Student: The target is a bacterial Rieske domain-containing protein, and the binder is a nanobody.

The target sequence is: MDYTKVLAVDAIANDSKRIVVVNDNKMLLARVEDQYYAIDNVCPHMDGSLGDGILKGYVITCPKHGSQFDIRDGKVVKRGKIAFVKVKVDNCKTYEVKIEGKDVFIGIE

The starting nanobody is: EVQLVESGGGLVQPGGSLRLSCAASRFTINDYVSYWVRQAPGKGLEWVSEISDRSGTTKYPDSVKGRFTISRDNAKNTLYLQMNSLRPEDTAVYYCAAHPRIIVITSGQGAFDYRGQGTLVTVSS

Co-folded model of the target and the binder:
Amino acid sequence: MDYTKVLAVDAIANDSKRIVVVNDNKMLLARVEDQYYAIDNVCPHMDGSLGDGILKGYVITCPKHGSQFDIRDGKVVKRGKIAFVKVKVDNCKTYEVKIEGKDVFIGIE
Amino acid sequence: EVQLVESGGGLVQPGGSLRLSCAASRFTINDYVSYWVRQAPGKGLEWVSEISDRSGTTKYPDSVKGRFTISRDNAKNTLYLQMNSLRPEDTAVYYCAAHPRIIVITSGQGAFDYRGQGTLVTVSS
């Protein structure tokens, strides 16, 4: 696991998200309740960009079909719909985040 | 070279107001997430305001909400922080800063944020 410095701890407001790209890994970094979380930016449902979605509390809503994920563990909170049919939606991959000094690091294998 | 230059700091009495300015050169500030952080004597850095790229959505911590207003003048390529109802605990060096809306890290390089050198605000009677 290789940790990469991605952002200063004070460079992102609480309740905010950023799209971060490290060596072709496109991720969503979020700060909620002064904790930092990282998940894959690509929504597993229809390849939507979670960074373009809506973050409310710990829940990110994909803008394509409305699937919702918890940013702490990547688990599906609400499945999106196509014509009133619930579809299988995989969990999002999560990434380890650590704080060293004043900097946020994301672990990538 | 890219620069952010803060100005407008000074000595002010409690209850007073100051407007900080942050002039950006060699990049278009509207294309960046821009923010203010402060460092009080003997303390760590504290985020105090943010304005999103392009859309202009603003965010504030509870400690300054309702008293501080971040804004951007794209014609002047300048970021502002209007600080009202100042309190002694607002005494700090204030820094403006910016980073790209999509943060791209290549192998061998760390994250970029552009940060000014700071302007001192002292709130004291």

Where do they meet?

Tutor: The site consists of strands and loops near the target's N-terminus. Numbering runs sequentially along each chain, without an antibody scheme. The binder's CDR3 loop pairs its backbone with target Ile19 and Val21, laying side chains against target Val6, Leu7, Val20 and Val22. The other CDRs and the framework meet a more polar stretch, from target Asp10 to Arg18. Every structure and every effect on binding here comes from computation rather than experiment.

Student: With the starting nanobody as the baseline, what does His99→Val + Ile105→Asp do?

Tutor: The predicted effect is strongly negative. Binder His99 hydrogen-bonds to target Ala11 and Arg18, while binder Ile105 rests against target Val6 and Val22. The variant cannot be placed reliably. A carboxylate among valines may be costly, but either substitution could be responsible.

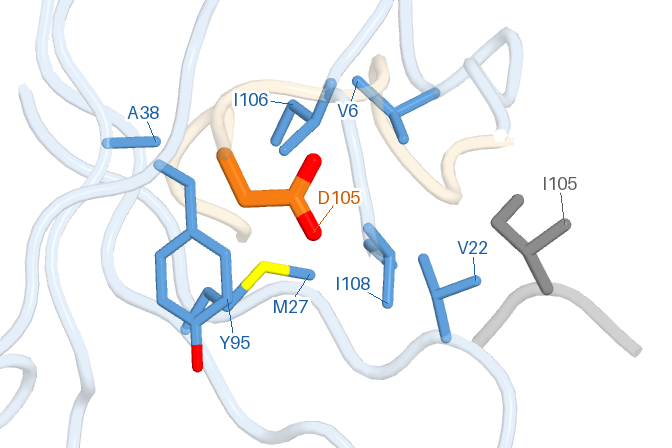
Ile105→Asp is overlaid on the baseline pose near target Val6 and Val22, with the old side chain gray, the new one orange and target residues blue. The close-ups each come from a single predicted structure, whose polar contacts are dashed; the description keeps to bonds found in a majority of the models.

Student: What about Tyr35→Arg?

Tutor: Its predicted effect is negative. The CDR1 tyrosine contacts target Ala11, and with arginine the binding arrangement becomes uncertain. Repulsion from nearby target Arg18 is one possible reason.

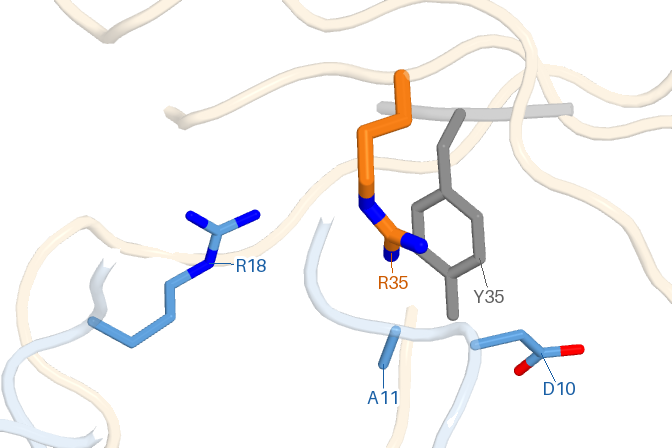
Tyr35→Arg is shown with target Asp10, Ala11 and Arg18.

Student: And Ile103→Arg + Asp113→Gly, both in CDR3?

Tutor: Together they have a large negative predicted effect. Binder Ile103 nestles against target Leu7, Arg18 and Val20, whereas binder Asp113 has no lasting contact. No dependable pose emerges. Arginine plausibly suits this greasy, positively charged spot poorly, though its effect isn't isolated.

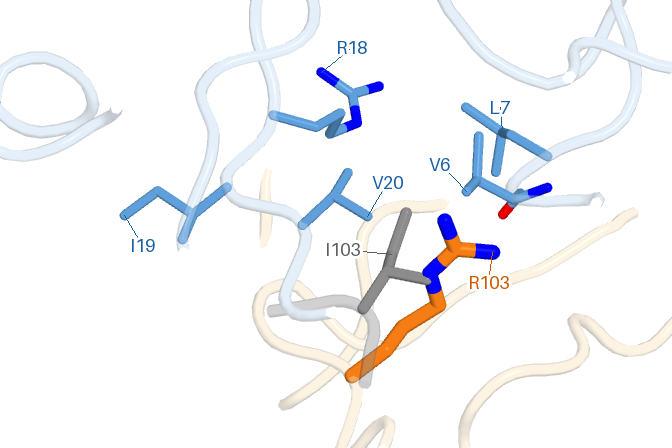
Ile103→Arg is overlaid on the baseline pose near target Leu7, Arg18 and Val20.

Student: How does Ile103→Val fare?

Tutor: The predicted effect is neutral, so the baseline stays. Valine no longer reaches target Arg18, but keeps the contacts with target Leu7 and Val20 and the backbone hydrogen bonds to target Ile19 and Val21. A smaller branched hydrophobe apparently suffices.

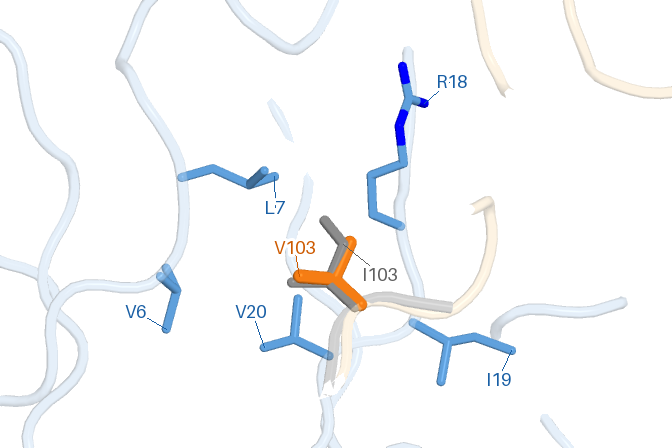
Ile103→Val appears among target Leu7, Arg18, Ile19 and Val20.

Student: What comes of Val33→Glu + Val104→Tyr?

Tutor: Predicted binding is essentially unchanged. Binder position 33, in CDR1, loses contact with target Arg18, while the CDR3 tyrosine leans on target Val21 as valine does. Elsewhere, some contacts with target Asp10, Ala11 and Ala13 disappear, and binder Ala111 gains a backbone hydrogen bond with target Val6. Gains and losses may cancel.

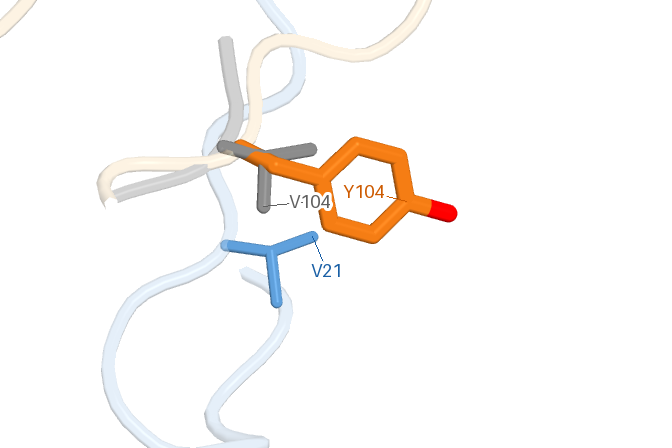
Val104→Tyr is shown beside target Val21.

Student: And Ile29→Leu + Ile105→Ser?

Tutor: This design is also predicted to be neutral. Neither residue at binder position 29 engages the target steadily. Binder Ser105 gives up target Val22, but keeps its contact with target Val6 and its backbone bond with target Val21, and adds hydrogen bonds to the backbone of target Lys5 and Asn23. These may compensate for the lost hydrophobic surface.

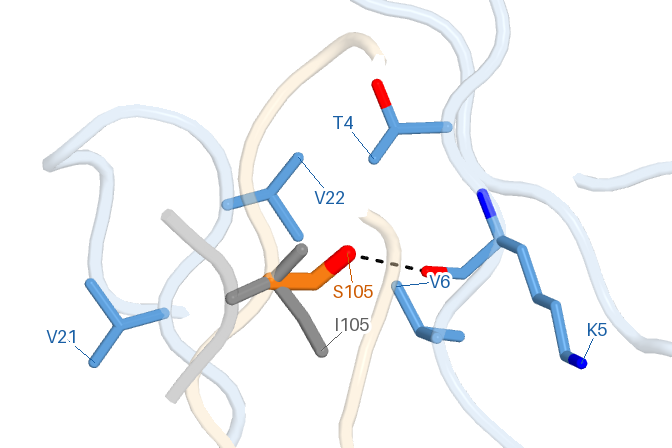
Ile105→Ser appears with target Lys5, Val6, Val21 and Val22.

Student: What does Glu50→Trp do?

Tutor: It has a strongly negative predicted effect. This CDR2 glutamate forms a salt bridge with target Arg18 and a hydrogen bond to the backbone of target Ala13. The tryptophan variant has no trustworthy placement, perhaps because the large ring lacks room.

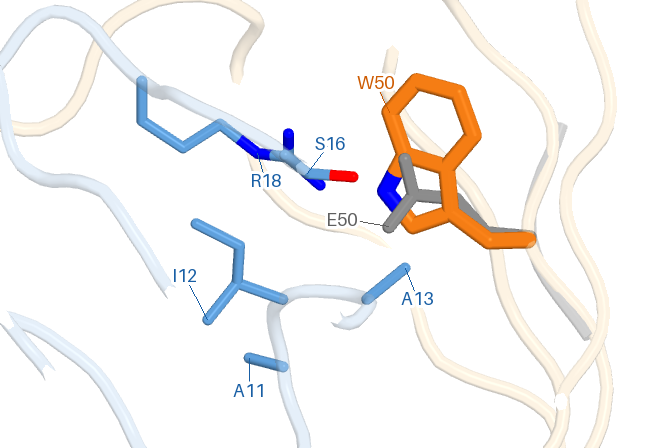
Glu50→Trp is overlaid on the baseline pose near target Ala13, Ser16 and Arg18.

Student: What about His99→Ala?

Tutor: The predicted effect is positive, and this design becomes the baseline. Alanine gives up histidine's contacts with target Leu7, Ala11 and Arg18. Further along CDR3, however, Ile105 gains contact with target Val20, and Ala111 pairs its backbone with target Val6. Histidine may fit awkwardly despite its hydrogen bonds, so that removing it lets the loop settle.

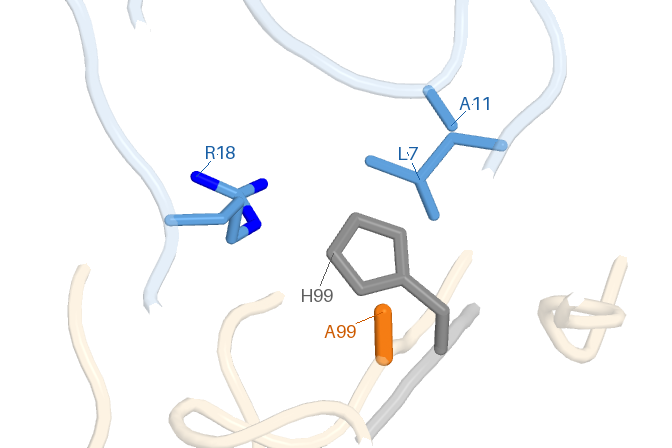
His99→Ala is shown with target Leu7, Ala11 and Arg18.

Student: How does that baseline respond to Arg101→Pro?

Tutor: With a large negative predicted effect. Arg101, in CDR3, forms a salt bridge with target Asp52. Proline removes the charge and restricts the backbone, and either might matter here, but the variant's pose is too uncertain to tell.

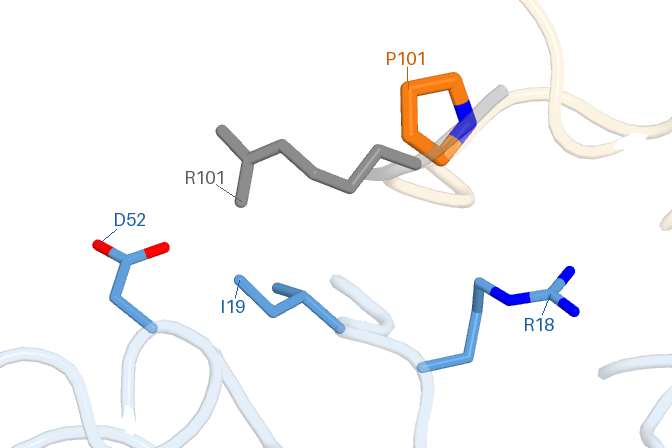
Arg101→Pro appears with target Arg18, Ile19 and Asp52.

Student: And Val104→Trp + Gly110→Ile?

Tutor: The predicted effect is again strongly negative. In CDR3, Val104 lies against target Val21, and Gly110 grazes target Lys5 and Val6. Both substitutions add bulk, and no convincing complex results. Crowding or a distorted loop could explain it, but the blame can't be divided.

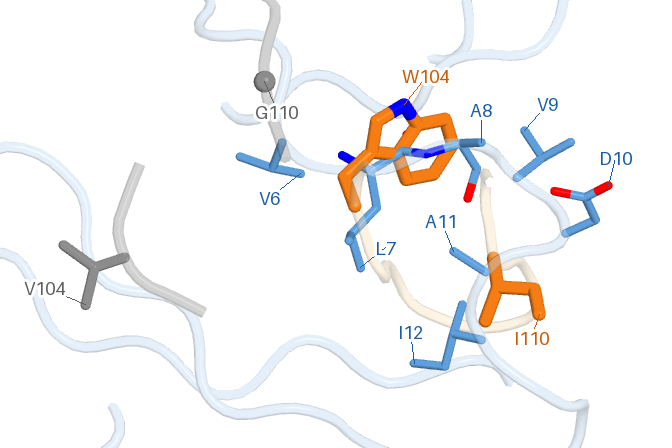
Val104→Trp + Gly110→Ile is overlaid on the baseline pose beside target Val6 through Ile12.

Student: What happens with Arg54→Lys?

Tutor: The prediction is neutral, and the substitution isn't kept. Neither positive side chain at this CDR2 position holds on to the target. Binder Glu50 regains its contacts with target Ala13, without evident benefit.

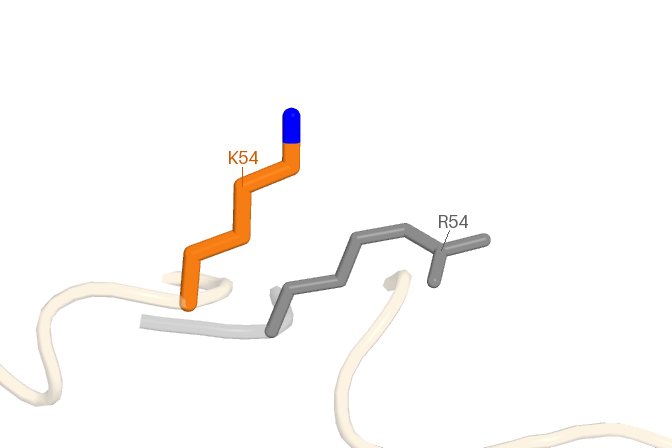
Arg54→Lys is shown with no target residue close enough to draw.

Student: And Gly110→Ala?

Tutor: That has a large negative predicted effect. Glycine's light contact with target Lys5 and Val6 vanishes, and target Val20 switches partners from binder Ile105 to Ile103. These small shifts don't explain so large a drop. The loop may need glycine's flexibility or tiny size, which would also fit the design containing Ile110.

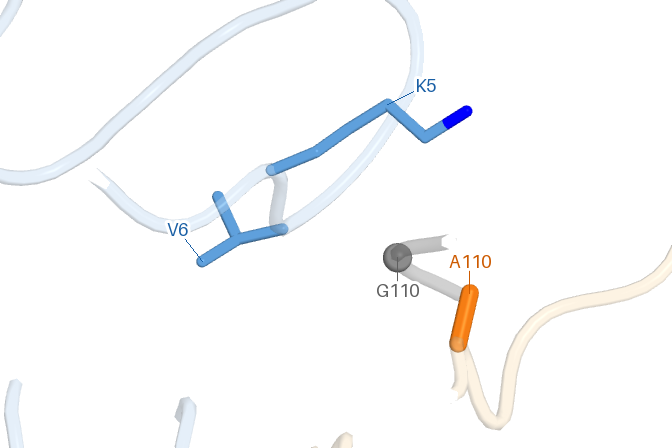
Gly110→Ala appears beside target Lys5 and Val6.

Student: What does Arg54→Lys + Ala99→Gln give?

Tutor: A positive predicted effect, and both substitutions enter the baseline. Binder Lys54 still has no steady partner, but Gln99 hydrogen-bonds to the backbone of target Ala11 and both touches and hydrogen-bonds to target Arg18. At target Asp10, a hydrogen bond from the backbone of binder Trp47 appears, while the salt bridge from binder Arg115 goes. Since Arg54→Lys alone is neutral, glutamine probably supplies the gain, perhaps by making histidine's polar contacts with a more flexible side chain.

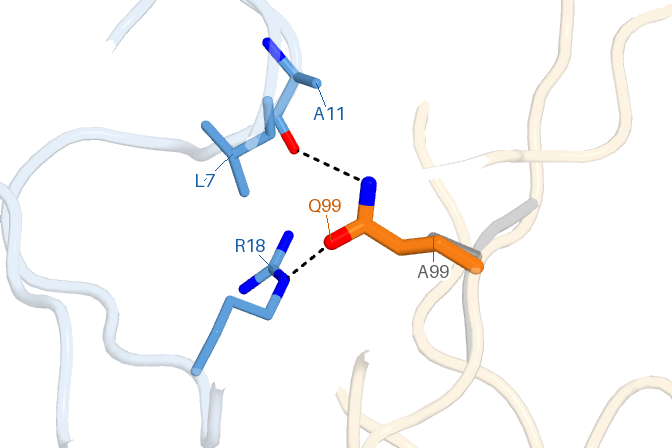
Ala99→Gln is shown with target Leu7, Ala11 and Arg18.

Student: How about Glu50→Trp + Gln99→Asp?

Tutor: The predicted effect is strongly negative. Binder Glu50 and Gln99 both hold target Arg18, and replacing them leaves no reliable pose. Tryptophan is already damaging alone in the starting nanobody, so this says little about aspartate.

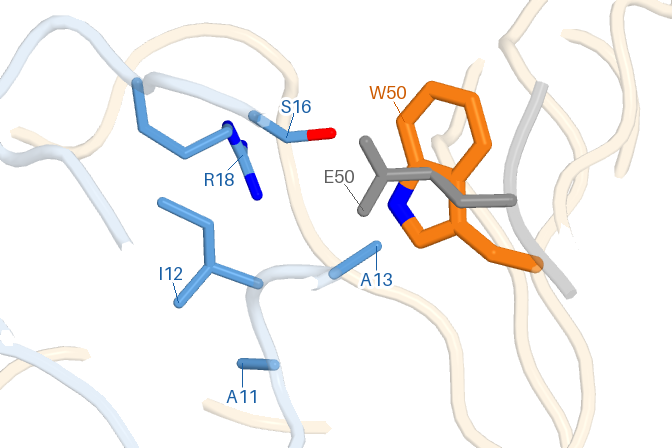
Glu50→Trp appears with target Ala13, Ser16 and Arg18.

Student: What does Asp113→Met do?

Tutor: Predicted binding stays about level. Binder Asp113 only brushes target Ala11, and methionine makes no persistent contact. Binder Ala111 also loses touch with target Leu7, apparently at little cost.

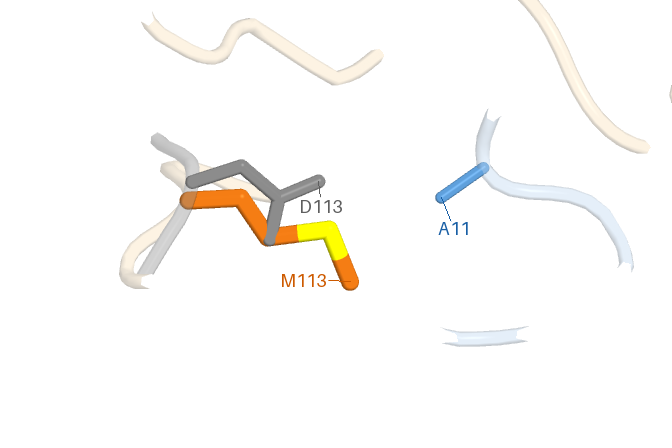
Asp113→Met is shown near target Ala11.

Student: And Asp113→Lys?

Tutor: Here the predicted effect is negative. Lysine, like methionine, has no steady target partner, so contacts don't explain the difference. Since losing the acid is tolerated, the added positive charge may be the problem.

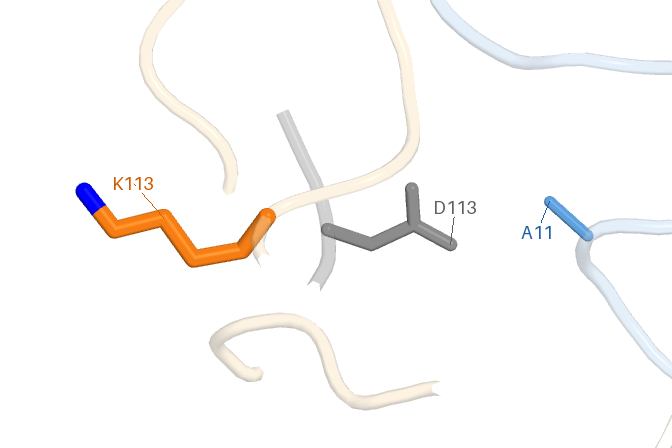
Asp113→Lys is shown near target Ala11.

Student: What comes of Tyr35→Leu + Arg101→Pro?

Tutor: The predicted effect is positive, making this the baseline. Binder Leu35 keeps tyrosine's contact with target Ala11. Binder Pro101 loses the salt bridge to target Asp52 and the backbone bond with target Ile19, which it now just skims. Meanwhile, binder Ile103 and Ile105 regain target Leu7 and Val20, respectively. Proline may stiffen the loop helpfully, yet alone on an earlier baseline it is strongly negative. Its effect therefore seems to depend on its company, here binder Leu35, Lys54 and Gln99, and neither new substitution can take sole credit.

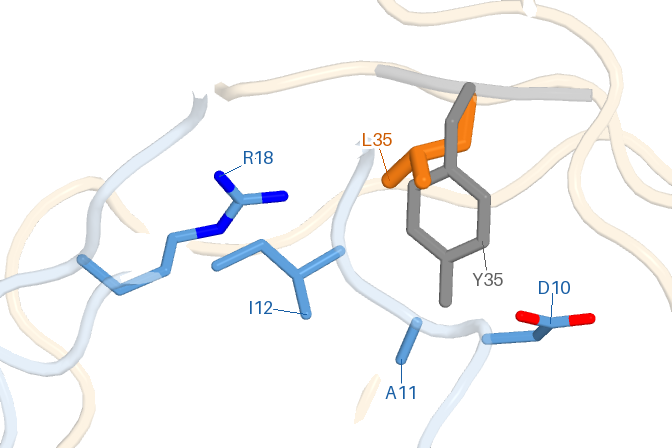
Tyr35→Leu appears with target Asp10, Ala11, Ile12 and Arg18.

Student: How does Glu50→Tyr + Val104→Ile fare?

Tutor: Its predicted effect is negative. Binder Tyr50 still touches target Ala13, but loses the hydrogen bonds to target Ala13 and Ser16 and the salt bridge to target Arg18. Binder Ile104 sits more firmly on target Val21, and the backbone of binder Pro100 and Pro101 picks up target Arg18. The tryptophan designs make the aromatic ring the likelier culprit, though it isn't isolated here.

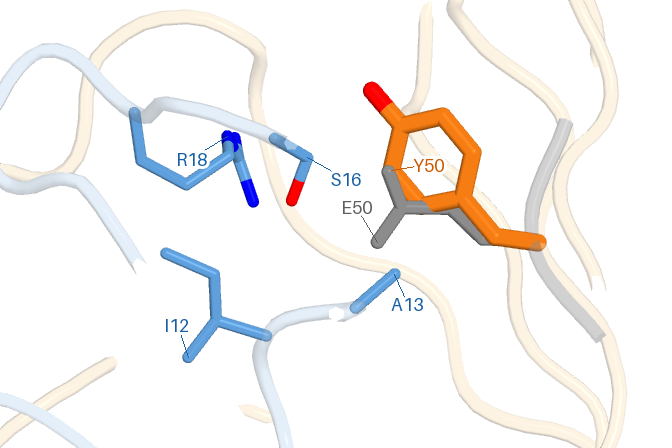
Glu50→Tyr is shown with target Ile12, Ala13, Ser16 and Arg18.

Student: And Glu50→Met + Gly108→Gln?

Tutor: The predicted effect is neutral, leaving the baseline in place. Binder Gln108, like glycine, only grazes target Lys5. Binder Met50 keeps contact with target Ala13 and loses the same polar bonds as tyrosine, while the CDR3 backbone again takes up target Arg18. The salt bridge thus looks dispensable in this setting, suggesting that shape contributes to the trouble with aromatics.

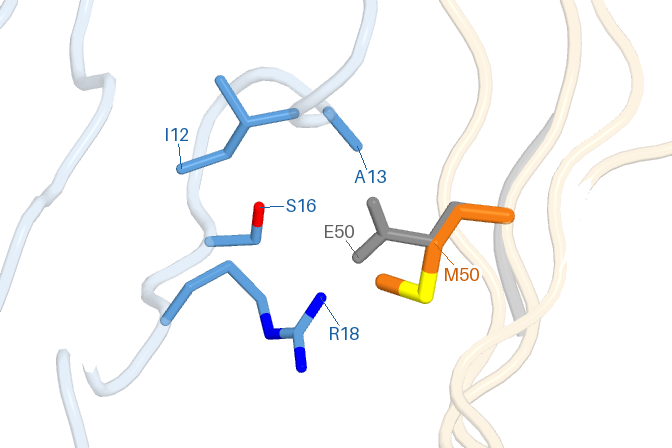
Glu50→Met appears with target Ile12, Ala13, Ser16 and Arg18.

Student: Which design comes out best overall?

Tutor: The one carrying Tyr35→Leu + Arg54→Lys + His99→Gln + Arg101→Pro. Relative to the start, the predicted effect is strongly positive, and the interface is modelled with confidence.

Its sequence is: EVQLVESGGGLVQPGGSLRLSCAASRFTINDYVSLWVRQAPGKGLEWVSEISDKSGTTKYPDSVKGRFTISRDNAKNTLYLQMNSLRPEDTAVYYCAAQPPIIVITSGQGAFDYRGQGTLVTVSS

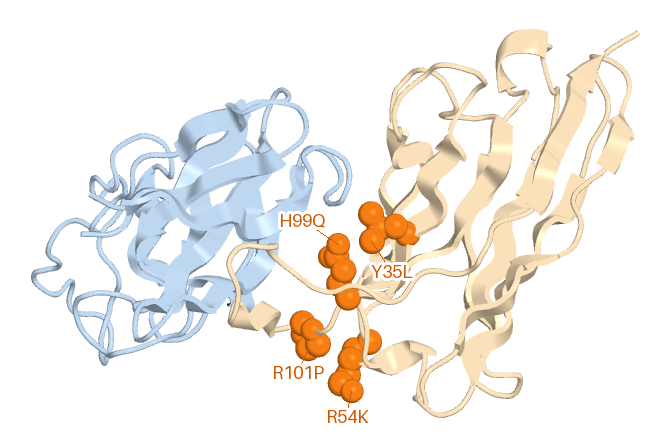
The whole final complex shows the target in pale blue and the binder in pale orange, with side chains that differ from the start as orange spheres.

Student: So what does this target want from a binder?

Tutor: The predictions favor a CDR3 that pairs its backbone with the target's strands, through binder positions 103 and 105 at target Ile19 and Val21, and binder Ala111 at target Val6. Position 103 suits a branched hydrophobe, isoleucine or valine. Position 105 suits isoleucine against the target's valines, though a hydrogen-bonding serine appears tolerable.

Around target Ala11, Ala13 and Arg18, they favor glutamine at binder position 99 and a flexible, unbranched side chain at 50, either glutamate or methionine. Binder Trp47 and Lys59 also flank target Ala13, although no design varies them. Leucine at binder position 35 and proline at 101 are favored as a pair, with Gln99 present.

The predictions also favor keeping binder Gly110, despite its slight contact. They disfavor aromatics at 50, arginine at 35, lysine at 113 and proline at 101 without its accompanying substitutions. Charged side chains at 103 and 105 look risky too, though that evidence comes only from paired substitutions.